User: The target is a type II toxin-antitoxin system VapC family toxin from bacteria.

Target sequence: MIVLDTNVVSELMHAEPDVHVVSWLDAQQASTLCITAVTAAELFYGVERMASGKRRMRIASAIADMLEFDFADRVLPFDVSSSLEYGRIVGQREQLGHRIGMADAMIAATALSTGASLFATRNTKDFTDTDLRLVNPWISA

Starting nanobody, numbered sequentially along the chain: EVQLVESGGGLVQAGESLRLSCAASGSNYEFRGMGWYRQPPGKQREGVAAIIPRGEINYAESVKGRFAISKANAKNTVYLQMNSLRPEDTAVYYCKVEILFRGYWGQGTQVTVSS

The two are predicted to dock like this:
């Protein structure tokens, strides 16, 4: 199971997505890819910040379709198990002097509590010391 | 790697029928959308028929009532039944499938309709 960070998913929504990210995603089995409910929330928040118009509506519809069809039963909730991991991650990183944002910590905690084998993100340094195995699709071969 | 294999094109006379098929391989992803496009000689590629993610089917006005798009989900295959063919339907026909916001195109298959 591979959990995708928000920046990986949002890259696919660009007009010309990074070819390394696209190639990396195309090499994966669809059944192994998951996102978190926090990522879904961040994507919809990004849409709400866009100017009203046809582009905003197309992007919102694309996100809804992705959640319904591409990631149907693979949008992972933040639950009690994730809450326990959240406390550990934030506590450990604060002891090391490594601040982590709430959304990032919730995403990481969800990935850990569900037993993710790999966590894909552009910002691997933001997730050090979380016990996650990290990959950066922008620079992975 | 996603690959699309098109088949069913050829030369036919006006009024006859053809059935195009497009099989996708190299991914376990479910298709969000699938459709057929065509490029008539010397013209831009144009949409012909599409199935969108919620199952709605859209046709170009010029083919309504003559063409029918369908899919076989178990085989990752999309079909285009083309009835009552006309010389103006002559084109290279391309299938397109969408997975994870990405569009994938077939190599195209030639359909030629003689009068």
């Amino acid at each position: 199971m591979i959990v995708l960070d928000t920046n990986v998913v949002s890259e696919l929504m660009h007009a010309e997505p990074d070819v390394h990210v696209v190639s990396w995603l195309d090499a994966q089995q669809a059944s192994t890819l998951c996102i978190t409910a926090v990522t879904a929330a961040e994507l919809f928040y990004g849409v709400e910040r866009m100017a009203s118009g046809k582009r905003r509506m197309r992007i919102a519809s694309a996100i809804a379709d992705m959640l319904e069809f591409d990631f149907a039963d693979r949008v992972l909730p933040f639950d009690v198990s994730s809450s326990l991991e959240y406390g550990r991650i934030v506590g450990q990183r604060e002891q090391l002097g490594h601040r982590i944002g709430m959304a990032d910590a919730m995403i990481a905690a969800t990935a850990l509590s569900t037993g993710a084998s790999l966590f894909a993100t552009r910002n691997t340094k933001d997730f050090t010391d979380t016990d996650l195995r990290l990959v950066n699709p922008w620079i992975s071969a | 790697e996603v690959q699309l294999v098109e088949s069913g094109g050829g030369l036919v006379q006006a009024g006859e029928s053809l059935r195009l098929s497009c099989a996708a391989s190299g991914s376990n992803y479910e298709f969000r959308g699938m459709g057929w496009y065509r490029q008539p000689p010397g013209k831009q590629r144009e949409g012909v028929a599409a199935i969108i993610p919620r199952g709605e089917i859209n046709y170009a006005e010029s083919v309504k009532g003559r063409f029918a798009i369908s899919k076989a989900n178990a085989k990752n295959t999309v079909y285009l039944q083309m009835n009552s063919l006309r010389p103006e339907d002559t084109a290279v026909y391309y299938c397109k499938v969408e997975i994870l916001f990405r569009g994938y195109w077939g190599q195209g298959t030639q359909v030629t309709v003689s009068s």

Expert: Every structure and binding effect discussed here is computed, not measured.

User: What happens with R32V in the binder's CDR1 and R102K in CDR3?

Expert: The model makes this variant less likely to bind. One positive charge is removed and another reshaped, but neither this variant nor the start has a reliable placement on the target, so contacts cannot explain the drop.

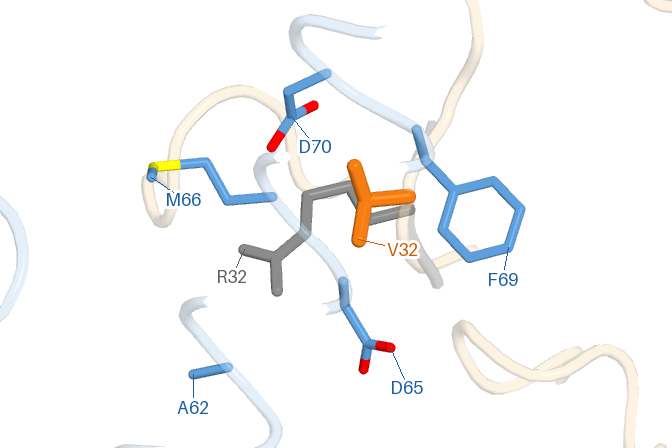
R32V near target Asp65, Phe69 and Asp70, with the old side chain gray, the new one orange and target residues blue. Here and below, any dashes link polar atoms that lie close in one sampled model; the discussion ignores those that don't recur across predictions.

User: And Y29L in CDR1 with R102N?

Expert: Binding is again predicted to be less likely. The binder gives up an aromatic ring and a charge, and its position stays uncertain.

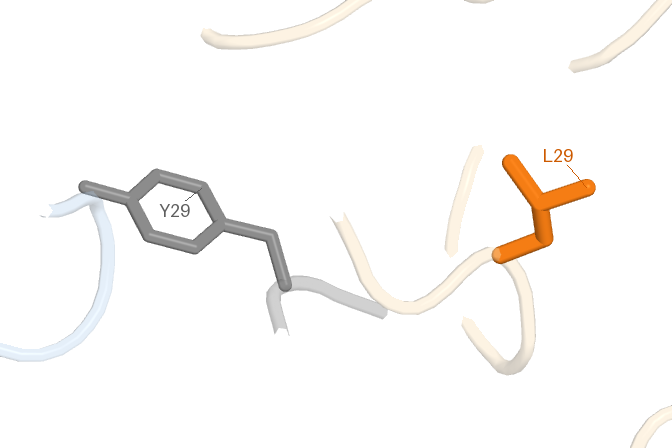
Y29L, with the old binder laid onto the new pose and no target residue close enough to draw.

User: What about R54Y in CDR2 with F101L in CDR3?

Expert: By the model, this pair is less likely to bind than the start. One loop gains a ring and another loses one, with no dependable contacts to interpret.

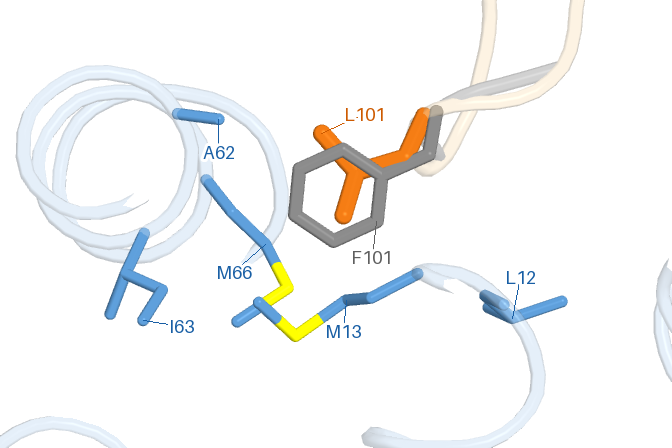
F101L beside target Leu12, Met13, Ala62, Ile63 and Met66.

User: How do Y29F and F101P fare?

Expert: They lower the predicted likelihood of binding, so the start remains the working design. The first removes a hydroxyl and the second constrains the backbone, but the complex is too uncertain to say which matters.

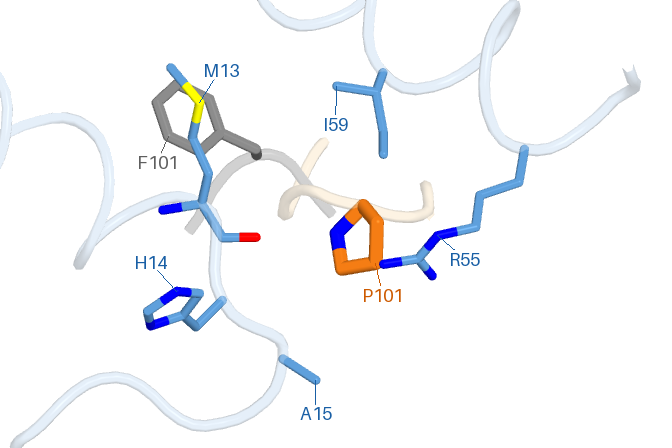
F101P near target Met13, His14 and Ala15, with the old binder laid onto the new pose.

User: What do G33S in CDR1 and L100F in CDR3 do?

Expert: This variant is more likely to bind, by the model, and becomes the working design. The binder now has a well-defined placement. Its Phe100 lies against target Ala30, Leu33, Asp70 and Phe71, and hydrogen bonds to Asp70 through its backbone. A broad ring plausibly fills this largely nonpolar patch better than leucine. Binder Ser33 makes no consistent contact, though it could influence loop shape, so the credit cannot be divided.

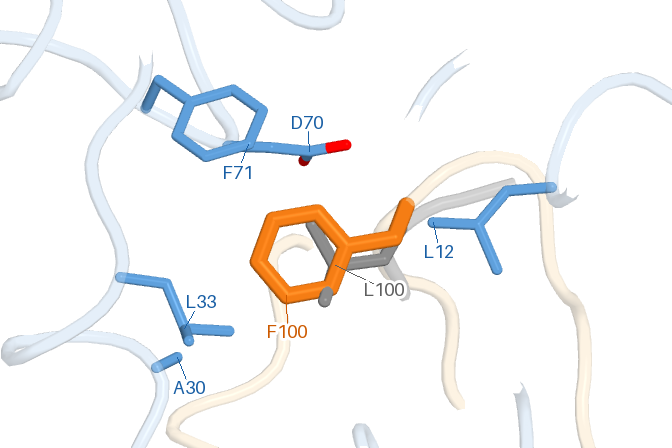
L100F among target Leu12, Ala30, Leu33, Asp70 and Phe71.

User: On that design, what about F101L with Y104K, both in CDR3?

Expert: Predicted binding becomes less likely, and the placement turns uncertain. Binder Phe101 had rested on target Leu12, Met13, Ala62, Ile63 and Met66, while binder Tyr104 hydrogen bonded to target Asp26. Leucine may cover that hydrophobic surface less fully, and flexible lysine may not reproduce the tyrosine's bond despite its suitable charge.

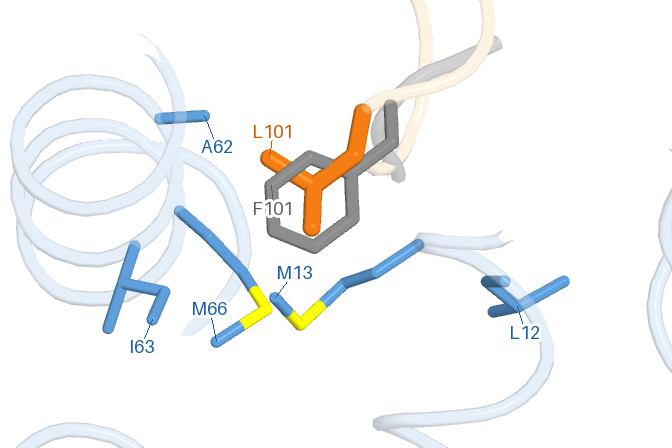
F101L with target Leu12, Met13, Ala62, Ile63 and Met66.

User: And Y29E with F101W?

Expert: The model rates this variant less likely to bind and cannot position it reliably. Binder Tyr29 had touched target Leu25, Asp26 and Ala30, hydrogen bonding to Asp26 and to the backbone of Leu25 and Asp26. Glutamate could be repelled by Asp26, while tryptophan may be too bulky for the space Phe101 occupied.

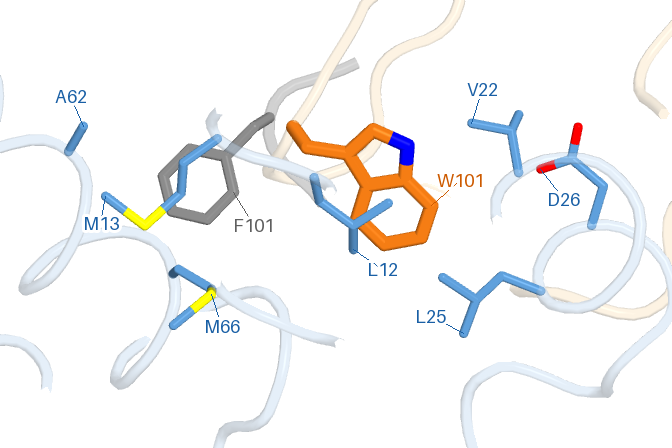
F101W near target Leu12, Met13 and Met66, with the variant laid onto the earlier design's pose.

User: What comes of P53V in CDR2 with F101I?

Expert: The predicted likelihood of binding is about the same, and the working design is kept. Binder Val53 retains proline's contact with target Phe69 and adds Asp65. Binder Ile101 keeps target Leu12 and Met66, trades Met13, Ala62 and Ile63 for Phe71, and takes over the backbone hydrogen bond to Asp70 from binder Phe100.

Its neighbors adjust too. Binder Ile99 leaves target Asp70, and binder Arg102 moves from target Val22 to Leu12, bonding to the backbone of Leu12 and His14. Gains seem to offset losses, so a ring at 101 is not essential in this combination.

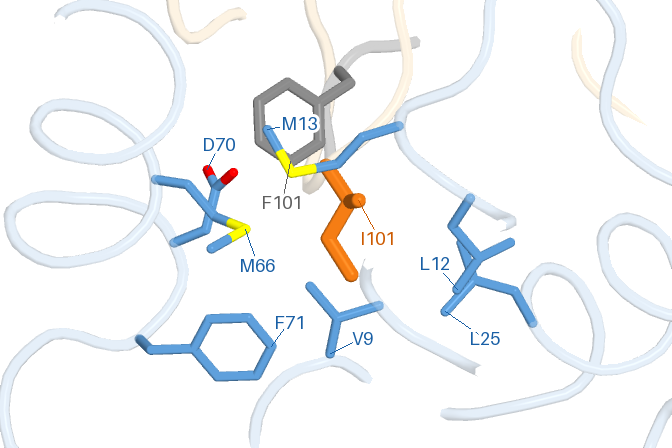
F101I among target Leu12, Met13, Met66, Asp70 and Phe71.

User: How about F100W with R102P?

Expert: This variant is far less likely to bind, by the model. Binder Phe100 had sat against target Leu33 and Phe71, and binder Arg102 against target Val22, but no clear arrangement survives. Tryptophan may overfill the site, or proline may distort CDR3.

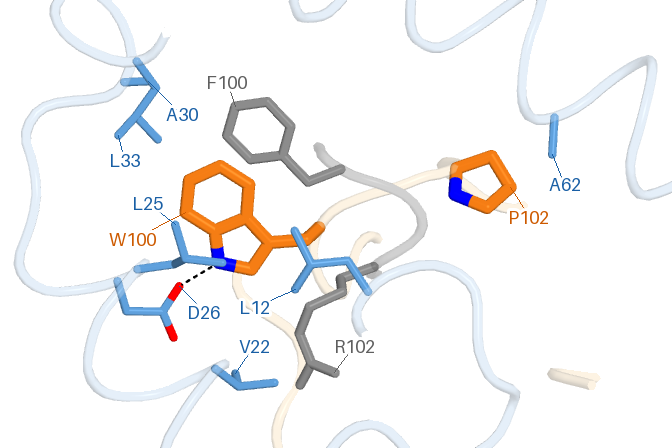
F100W and R102P with target Leu12, Val22, Leu25, Ala30 and Leu33.

User: What about R32F with F100L?

Expert: The prediction is for less likely binding, with an unsettled placement. Binder Arg32 had lain along target Phe69 and formed a salt bridge with Asp70, which phenylalanine cannot make. Returning to leucine at 100 also shrinks the side chain facing target Leu33 and Phe71. Either loss could matter.

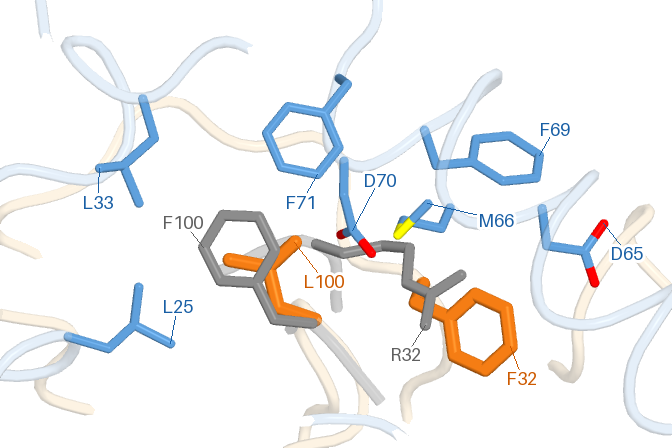
F100L and R32F near target Leu33, Phe69, Asp70 and Phe71.

User: And R32N with F100R?

Expert: Binding becomes far less likely in the model, which finds no trustworthy orientation. Neutral asparagine cannot preserve the salt bridge to target Asp70. Arginine at 100 brings a charge to the nonpolar patch that held the ring, probably an expensive place to bury one.

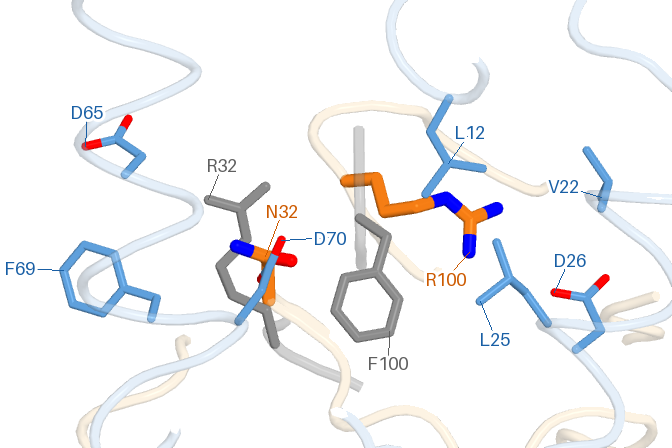
F100R and R32N near target Leu25, Phe69 and Asp70, with the variant laid onto the earlier design's pose.

User: What do N28G and Y29L do in CDR1?

Expert: They leave the binder less likely to bind, by the model, and its position in doubt. Binder Asn28 had touched target Gln29 and hydrogen bonded to the backbone of Ala27. Glycine has no side chain for this, and leucine lacks the hydroxyl of Tyr29. CDR1 may therefore lose its hold at both positions.

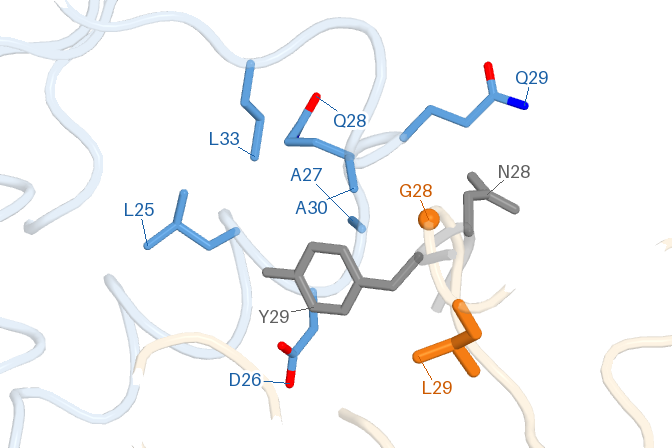
Y29L and N28G beside target Leu25, Asp26, Ala27 and Gln29, with the variant laid onto the earlier design's pose.

User: How does I99V with Y104D in CDR3 turn out?

Expert: This one is predicted to be less likely to bind, and its placement is unclear. Valine shortens a side chain that touched target Asp70. Aspartate replaces the tyrosine that hydrogen bonded to target Asp26, possibly setting two negative charges against each other.

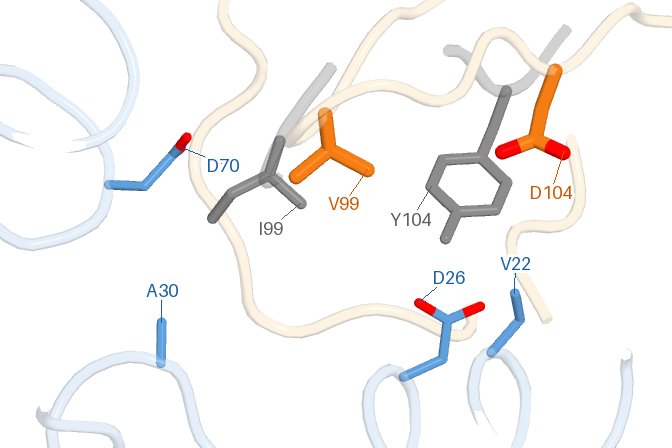
I99V and Y104D with target Val22, Asp26, Ala30 and Asp70.

User: What about E30D in CDR1 with P53N?

Expert: The model finds this variant more likely to bind, making it the working design. Binder Glu30 only grazed target Ala30, and the shorter aspartate has no lasting contact. Binder Asn53 touches target Phe69, as proline did.

Elsewhere, binder Arg54 exchanges a salt bridge with target Glu68 for a hydrogen bond to the backbone of Phe69, and binder Arg102 reaches target Pro17. Removing proline may let CDR2 settle differently, but the contacts do not clearly explain the gain.

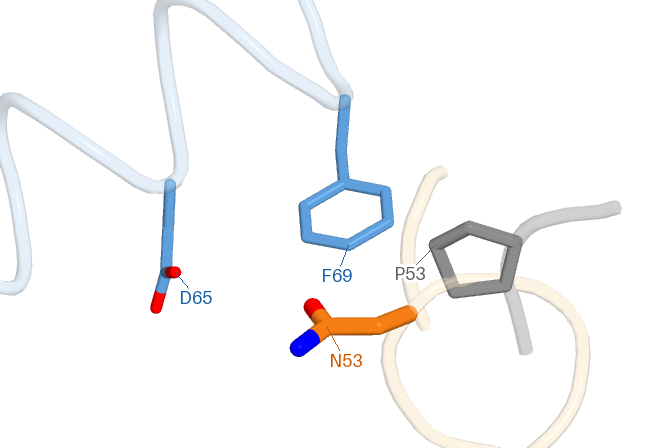
P53N beside target Asp65 and Phe69.

User: And N28L with Y29I on that design?

Expert: Binding is more likely, by the model, and both changes are carried forward. Binder Asn28 had only brushed target Gln29 and Ala30 in the working design. Leu28 now lies against target Leu25, Asp26 and Ala30, with a backbone-to-backbone hydrogen bond to Gln28. Binder Ile29 keeps none of the tyrosine's contacts, so leucine appears to take over that surface.

Binder Ser27 also meets target Ala27 and Gln28, bonding to the backbone of Ala27, while binder Arg102 leaves target Pro17. This rearrangement may explain why losing Tyr29 is tolerated here, unlike alongside Gly28.

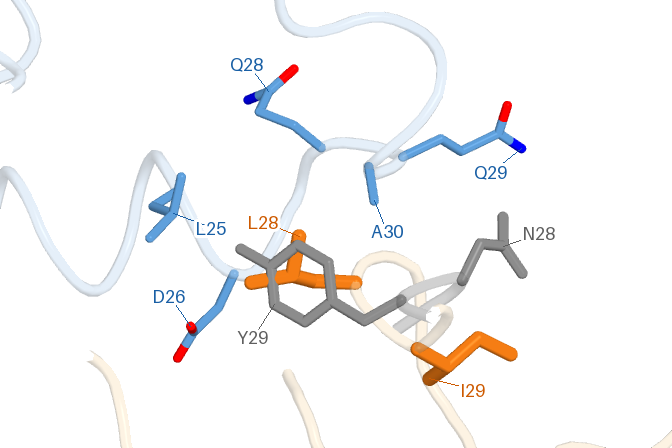
N28L and Y29I with target Leu25, Asp26, Gln28, Gln29 and Ala30.

User: Which design is best overall?

Expert: The one carrying N28L, Y29I, E30D, G33S, P53N and L100F. It has a confidently modelled interface and is predicted to be far more likely to bind than the start.

Final sequence: EVQLVESGGGLVQAGESLRLSCAASGSLIDFRSMGWYRQPPGKQREGVAAIINRGEINYAESVKGRFAISKANAKNTVYLQMNSLRPEDTAVYYCKVEIFFRGYWGQGTQVTVSS

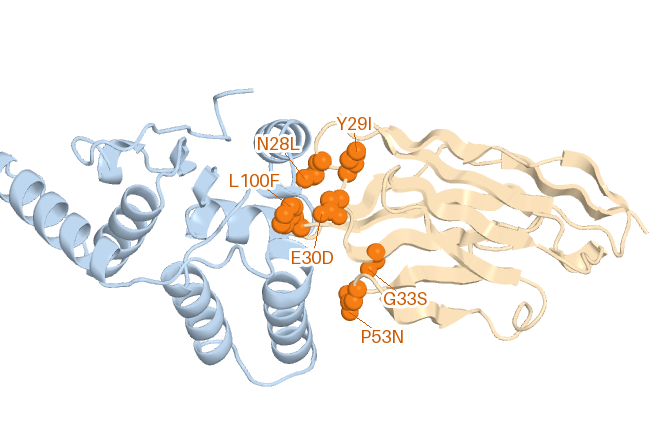
The final complex, with the target pale blue, the binder pale orange and side chains that differ from the start as orange spheres.

User: What does this target want from a binder?

Expert: The predictions favor hydrophobic side chains on its helices. Binder Phe100 covers target Leu25, Ala30, Leu33 and Phe71, and binder Phe101 covers Leu12, Met13, Ala62 and Met66, with isoleucine tolerated at 101 alongside Val53. In CDR1, they favor Leu28 paired with Ile29, the leucine resting on target Leu25 and Ala30.

Polar partners surround this core. Binder Arg32 supplies a positive charge for target Asp70, and Tyr104 a hydrogen bond to Asp26. Binder Ser27 and Arg54 bond to the target's backbone, while Asn53 touches target Phe69 and Arg102 touches Val22.

The predictions discourage tryptophan at 100 or 101, leucine at either, a charge at 100, proline at 101 or 102, acids facing target Asp26, and losing Arg32. Since all changes come in pairs, these preferences for individual positions remain inferences.